# A minibinder against a Zooshikella peptidase

The target was a peptidase from Zooshikella, possibly a single domain of it.

Target sequence: MKTTLIASLVSVLACSHVLAGTDLSPAQAKQLEEQGIIKPLAVLQAQALKTKPGEIIRSELEQDNSRYEYEFTIIDAQKAYWELEVNAQTGAVTKMELDD

Starting binder: PSRRERMEELLEELQAMVEEMKTAQDPEALKARFQAKVALLREAILQSPDPAEKAYFKRELKRAEIRFSRNRMDRLEYLAANQ

Folding the sequences together gives this model.
Amino acid sequence: MKTTLIASLVSVLACSHVLAGTDLSPAQAKQLEEQGIIKPLAVLQAQALKTKPGEIIRSELEQDNSRYEYEFTIIDAQKAYWELEVNAQTGAVTKMELDD
Amino acid sequence: PSRRERMEELLEELQAMVEEMKTAQDPEALKARFQAKVALLREAILQSPDPAEKAYFKRELKRAEIRFSRNRMDRLEYLAANQ
């Protein structure tokens, strides 16, 4: 399906009005967990490791409007690094990419 | 020191720890020190009002974390093979 040009036009509109999401501190993330807005970090980390086994070396929470997304960096047993994005509200893995 | 100068100093210290890991006697103790410094730089990045400054230091911090992790795994492997 060749819808790239249409998606590019939508992206241009988004860039003209709203900057991409805001990084949140660990303290802010904990507060959101306590409020029940996002799932606990340990649960989201477990979901990431279930998808890509290894060691999480970096976790960063980002907010984009009402959406919350964790970015995890995982090193696997072959010393390859993976970037995973996990919806912090649902636990769904939304991206998994080899990170050279 | 200014916020940017403090961020540069923190980044330089982290980069030095990346190199120190190559020969660390106690990789886990060094990891704990590294993570404490990472937390300080992350906090400084969050407080920055300049998006370009934030983007630069976020990128450099991530690079340092990955390099540190790689060197730690190499170091642990070396120590295990030479016991």

All structures and outcomes below are predictions from a structural model, plausible but unverified by experiment.

## The target's Asp23 loop and nearby strands

Modeling suggested that, upon Leu46Met and Lys62Ser, the binder lost much of its affinity. In helix 2, Met46 still lay against the target's Leu24 and Ser25 but let go of Asp23. In helix 3, Ser62 hydrogen-bonded to target Arg58 but, short and uncharged, could not replace lysine's salt bridges to Glu83 and Asp99.

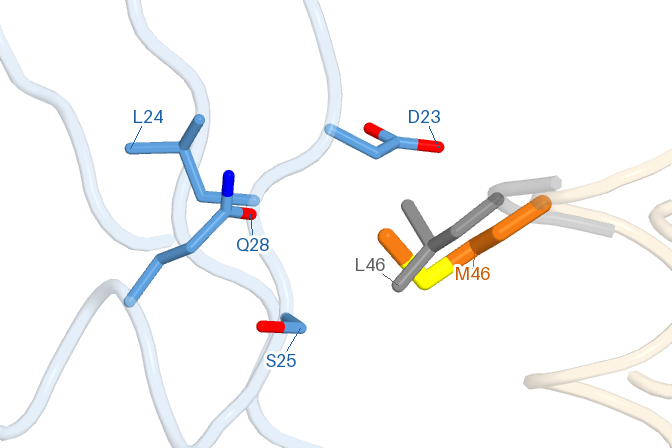
Leu46Met beside target Asp23, Leu24 and Ser25, with the old side chain gray, the new one orange and target residues blue. Only one of the repeated predictions is pictured each time, with dashes for its possible hydrogen bonds; the description keeps to bonds found in a majority of the models.

With Lys31Leu and Leu46His included, the binder was expected to underperform the current lead, still the starting design. Leucine gave up the salt bridge from helix 2 to target Glu55, and the more polar His46 kept only Ser25 of the target loop.

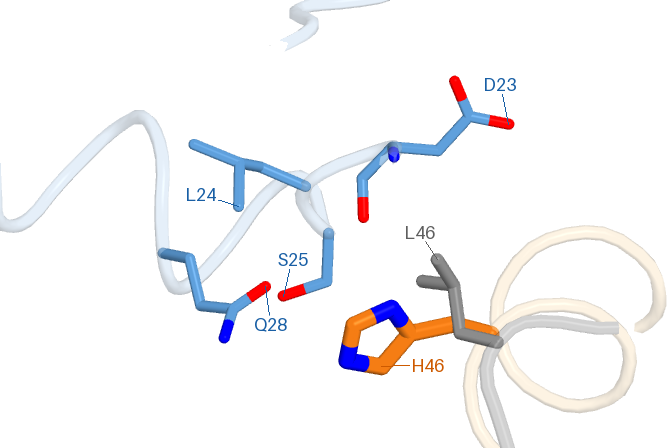
Leu46His beside target Asp23, Leu24 and Ser25.

Carrying Arg42Tyr and Ser69Ala, the binder formed a stronger predicted interaction, and this mutant became the current lead. Arg42, in helix 2, had hydrogen-bonded to the backbone of target Ser59. Tyrosine bonded to the Leu24 backbone instead and rested against Pro26 and Glu60, plausibly because a flat ring suits proline. In helix 3, Ala69 kept target Ile57 but lost Tyr81.

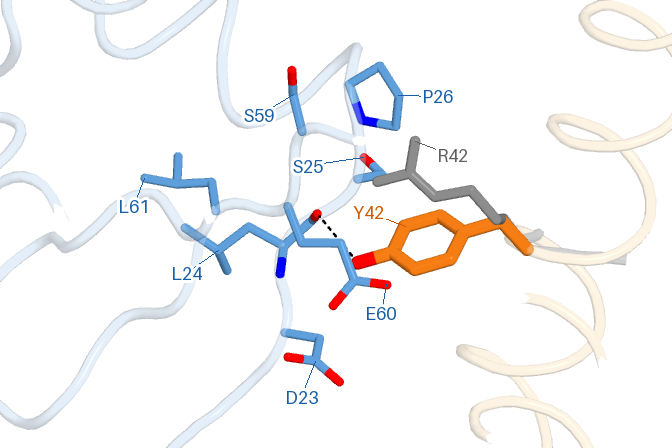
Arg42Tyr among target Leu24, Pro26, Ser59 and Glu60.

## Along the binder's helix 3

After Lys31Arg and Glu65Asp, the modeled interface was far less stable. The binder sat differently, and the salt bridges from position 31 to target Glu55 and from position 65 to target Arg58 were gone. Both swaps preserved charge, suggesting that side-chain length and shape mattered too.

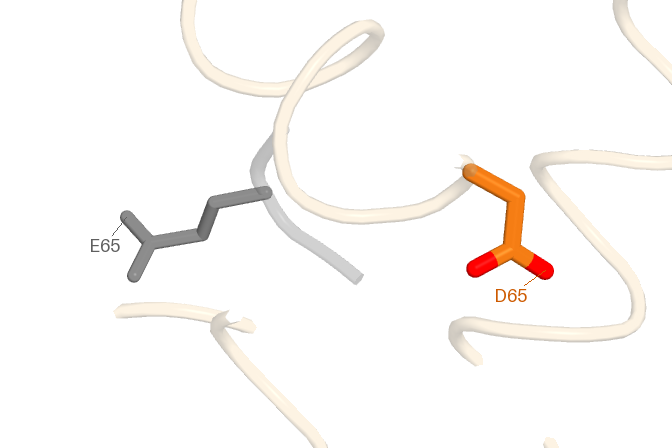
Glu65Asp, with the old binder laid onto the new pose and no target residue close enough to draw.

The predicted verdict on Lys62Arg with Arg70Tyr was strongly destabilizing. Arg62 kept the salt bridge to target Asp99 but lost Glu83, while remaining near the like charge of Arg58. Tyr70 added target Lys79 to the existing Tyr81 contact, but the binder's Glu77 lost its salt bridge to that lysine.

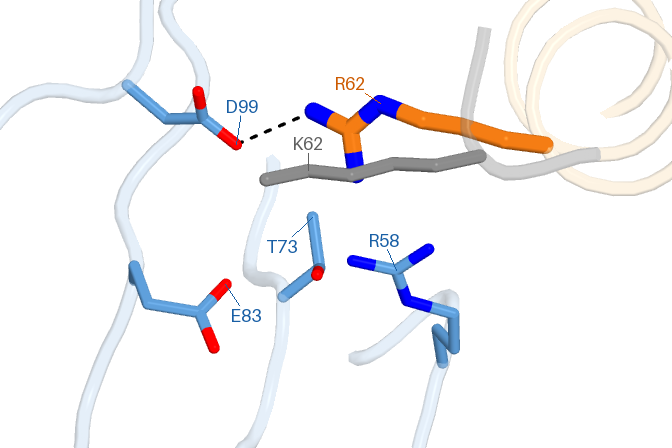
Arg in place of Lys62, near target Arg58, Glu83 and Asp99.

Modeling suggested that Met73Ala with Asp74Glu cost the binder affinity. Alanine still touched target Lys79 but no longer reached the hydrophobic Ile75. Glu74, despite its charge, only grazed Lys79, where aspartate had made a salt bridge.

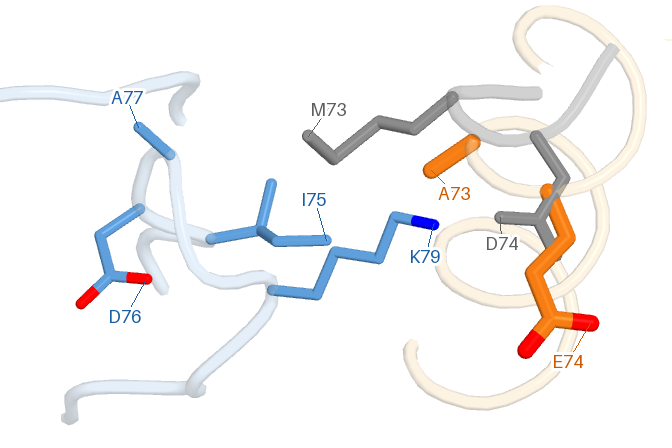
Met73Ala and Asp74Glu beside target Ile75 and Lys79.

## Around the target's Pro26, Arg58 and Lys79

As long as it included Glu43Asn and Leu46Thr, the binder was predicted to fall far behind the current lead. Position 43, in helix 2, was marginal to the interface before and after. The shorter Thr46 kept target Ser25 but lost Asp23, as methionine and histidine had.

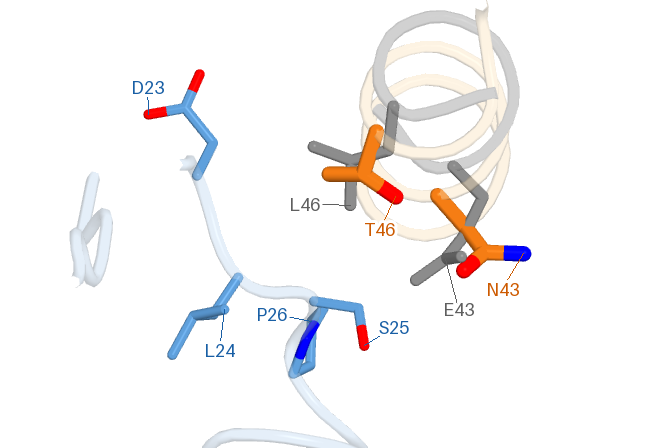
Leu46Thr and Glu43Asn along the target's Asp23 to Pro26.

Carrying Tyr42Leu and Ala69Ile, the binder made a much weaker predicted interaction. It could not be placed reliably, so its new contacts were unknown. Losing the ring beside target Pro26, or crowding target Ile57 with a branched side chain, might have been responsible.

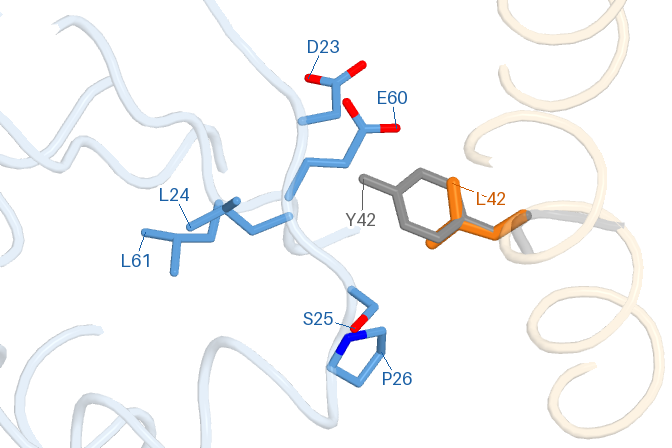
Tyr42Leu laid onto the earlier design's pose, near target Leu24, Pro26 and Glu60.

The interface after Lys62Asn and Met73Tyr was plausibly far less stable. Again the model found no trustworthy placement, leaving the cause uncertain. The swaps removed the charge that had paired with target Glu83 and Asp99 and put a bulky ring where flexible methionine had met Ile75.

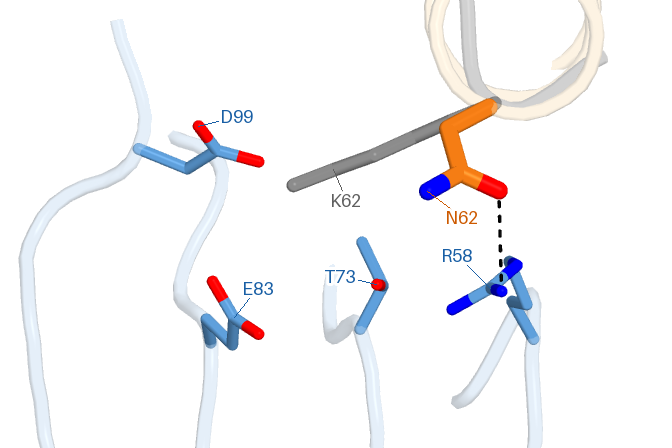
Lys62Asn near target Arg58, Glu83 and Asp99.

Lys62Met with Arg70Met was computed to be strongly destabilizing for binding. Met62 lay along target Arg58 without charge repulsion, but had no salt bridges to Glu83 or Asp99. Position 70 shifted from target Tyr81 to Lys79, which lost its pairing with binder Glu77. New hydrogen bonds from helix 2 apparently did not compensate.

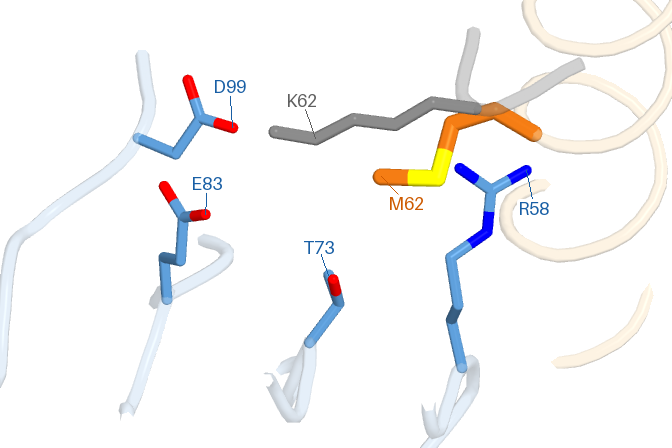
Lys62Met near target Arg58, Glu83 and Asp99.

Upon Lys58Leu and Asp74Glu, the binder's modeled affinity dropped sharply. The binder's Lys58, in helix 3, had formed a salt bridge with target Asp23, which leucine merely brushed. Glu74 touched target Lys79 but again failed to reproduce aspartate's salt bridge.

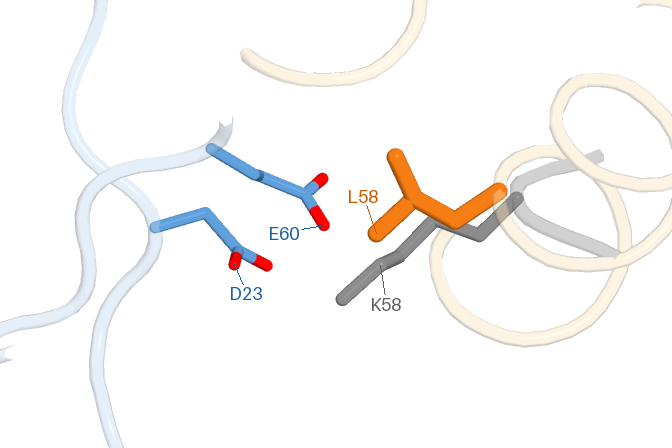
Lys58Leu near target Asp23 and Glu60.

With Tyr42Phe and Lys62Asp, the binder was expected to trail the current lead badly. Phenylalanine kept target Pro26 but lost Glu60 and, lacking a hydroxyl, the hydrogen bond to Leu24. Asp62 paired with target Arg58 in place of Glu83 and Asp99, probably a poor trade beside those acids.

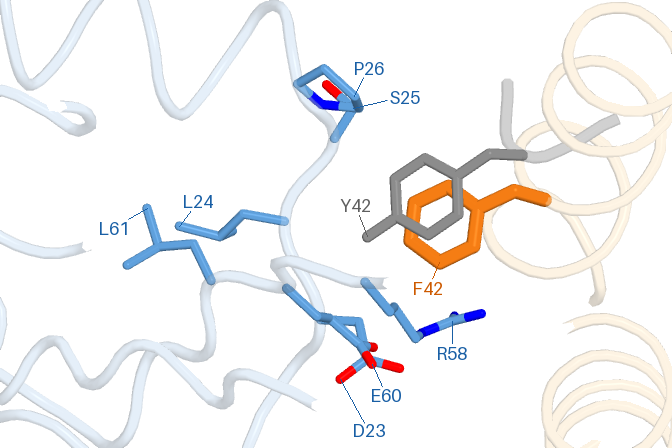
Tyr42Phe among target Leu24, Pro26 and Glu60.

Carrying Lys58Leu and Arg70Gly, the binder had a weaker predicted interaction. The salt bridge to target Asp23 disappeared again, and Gly70 met target Tyr81 through a backbone hydrogen bond rather than side-chain packing. The setback was smaller than when Lys58Leu came with Asp74Glu, suggesting that Arg70Gly was the milder partner.

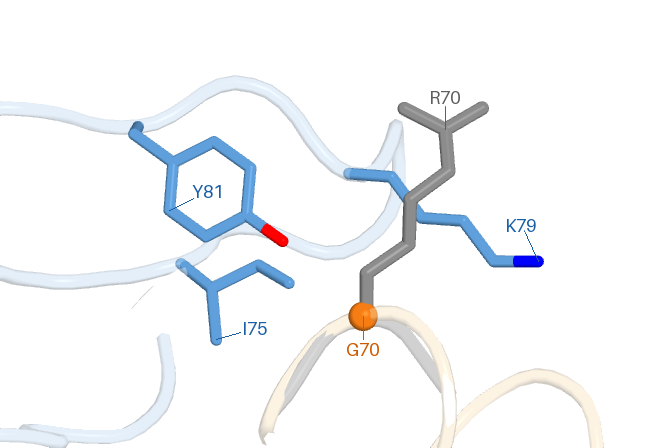
Arg70Gly near target Lys79 and Tyr81.

## The target's Ile57 strand and its surroundings

After Ala52Gly and Glu65Arg, the modeled interface was more stable, and this mutant became the current lead. Position 52, in helix 3, made no lasting target contact either way. Arg65 gave up the salt bridge to target Arg58 but still lay against it and hydrogen-bonded to the Ile57 backbone. Its long reach may have offset the like charges.

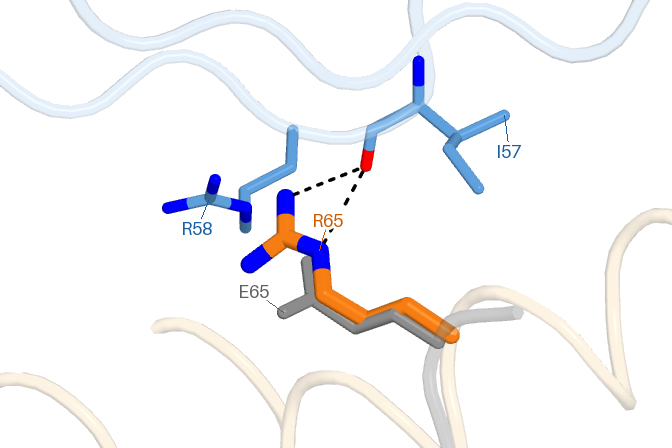
Glu65Arg beside target Ile57 and Arg58.

The predicted verdict on Val38Ala with Lys54Arg was stabilizing, and both were carried into the current lead. Neither position, in helices 2 and 3 respectively, steadily touched the target. The binder's Tyr42 and Arg65 even lost their hydrogen bonds to the target backbone, and Arg70 left target Tyr81, so the contacts did not explain the gain.

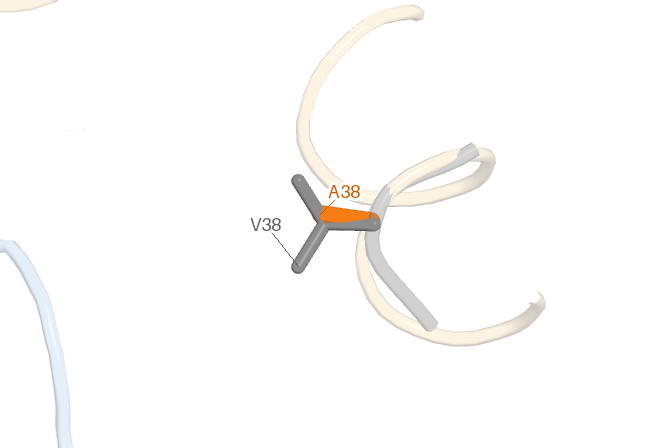
Val38Ala, with no target residue close enough to draw.

Modeling suggested a large loss of affinity upon Tyr42His and Ala69Tyr. The smaller histidine ring scarcely reached target Pro26 and Glu60. Tyr69 kept target Ile57 but exchanged Ile75 for Glu55, while binder Ile66 lost Ile57. As with isoleucine, bulk at position 69 may have disturbed a close fit.

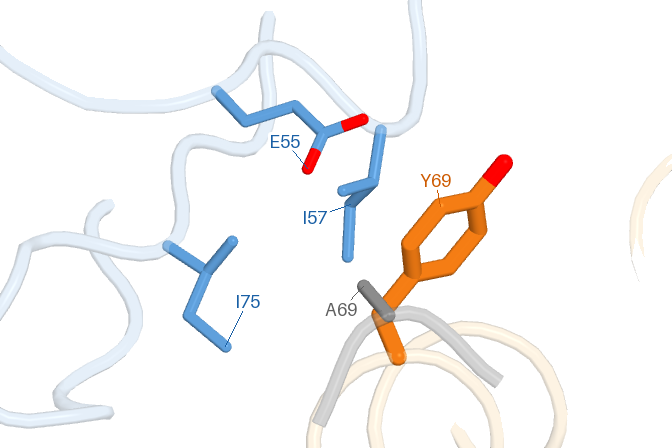
Ala69Tyr near target Glu55, Ile57 and Ile75.

With Lys31Tyr and Arg65Ala included, the binder was predicted to lag far behind the current lead. Tyr31 offered target Glu55 a hydrogen bond in place of a salt bridge. Ala65, too short to lie along target Arg58, only skimmed Ile57.

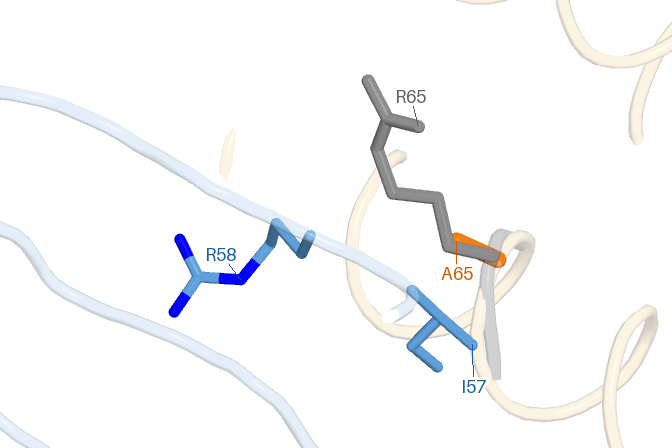
Arg65Ala beside target Ile57 and Arg58.

Carrying Lys58Thr and Arg65Leu, the binder formed a far weaker predicted interaction. Thr58 lost target Asp23 and found no other steady partner. Leu65 preserved the contact with target Arg58, which made the missing salt bridge the more visible suspect, though neither swap was tested alone.

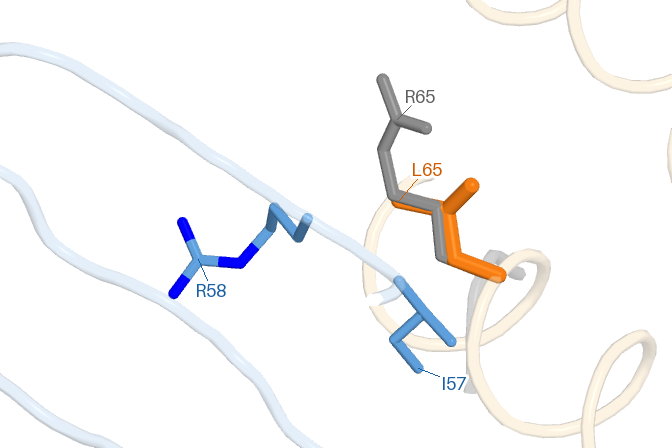
Arg65Leu beside target Ile57 and Arg58.

The interface after Glu43Gln and Lys58His was plausibly less stable. Gln43 lost glutamate's faint contact with target Ser25 and Pro26. His58 leaned against target Glu60 and hydrogen-bonded to it, which apparently did not replace lysine's salt bridge to Asp23.

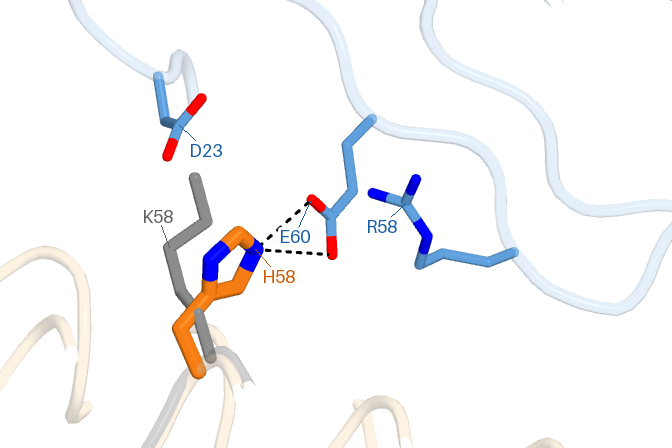
Lys58His near target Asp23 and Glu60.

## The whole interface

The best design combined Val38Ala, Arg42Tyr, Ala52Gly, Lys54Arg, Glu65Arg and Ser69Ala. It had a confidently modeled interface and was predicted to bind far better than the starting design.

Final binder: PSRRERMEELLEELQAMVEEMKTAQDPEALKARFQAKAALLYEAILQSPDPGERAYFKRELKRARIRFARNRMDRLEYLAANQ

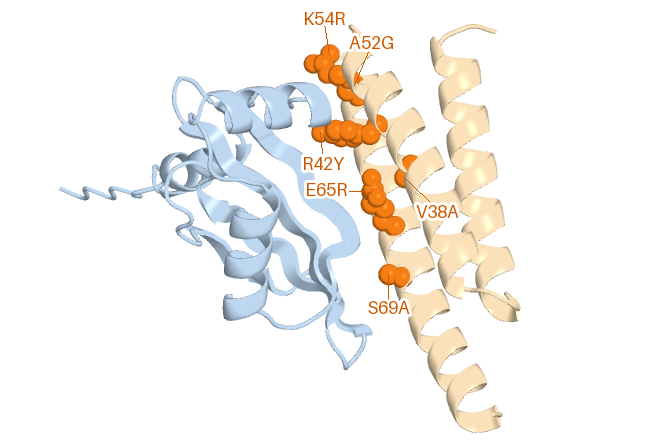
The final complex, with the target pale blue, the binder pale orange and side chains that differ from the start as orange spheres.

Because swaps came in pairs, individual preferences remained inferences. The predictions favored a nonpolar patch on helix 3, with Ile66 against target Ile57, Thr73 and Tyr81, a small Ala69 against Ile57 and Ile75, and Met73 against Ile75, Ala77 and Lys79. On helix 2, they favored Tyr42 over target Pro26 and Glu60, and Leu46 across Asp23 and Ser25.

Around these, they favored matched charges: binder Lys31 and Arg72 for target Glu55, Lys58 for Asp23, Lys62 for both Glu83 and Asp99, and binder Asp74 and Glu77 for target Lys79. The long arginines at binder positions 65 and 70 lay along target Arg58 and Lys79.

The predictions argued against bulk at binder position 69, short side chains at 65, and replacing Tyr42, Leu46 or the lysines at 31, 58 and 62. Even swaps that preserved charge appeared only in mutants predicted to bind worse when they fell on a salt bridge, suggesting that this target needs the right reach as well as the right charge.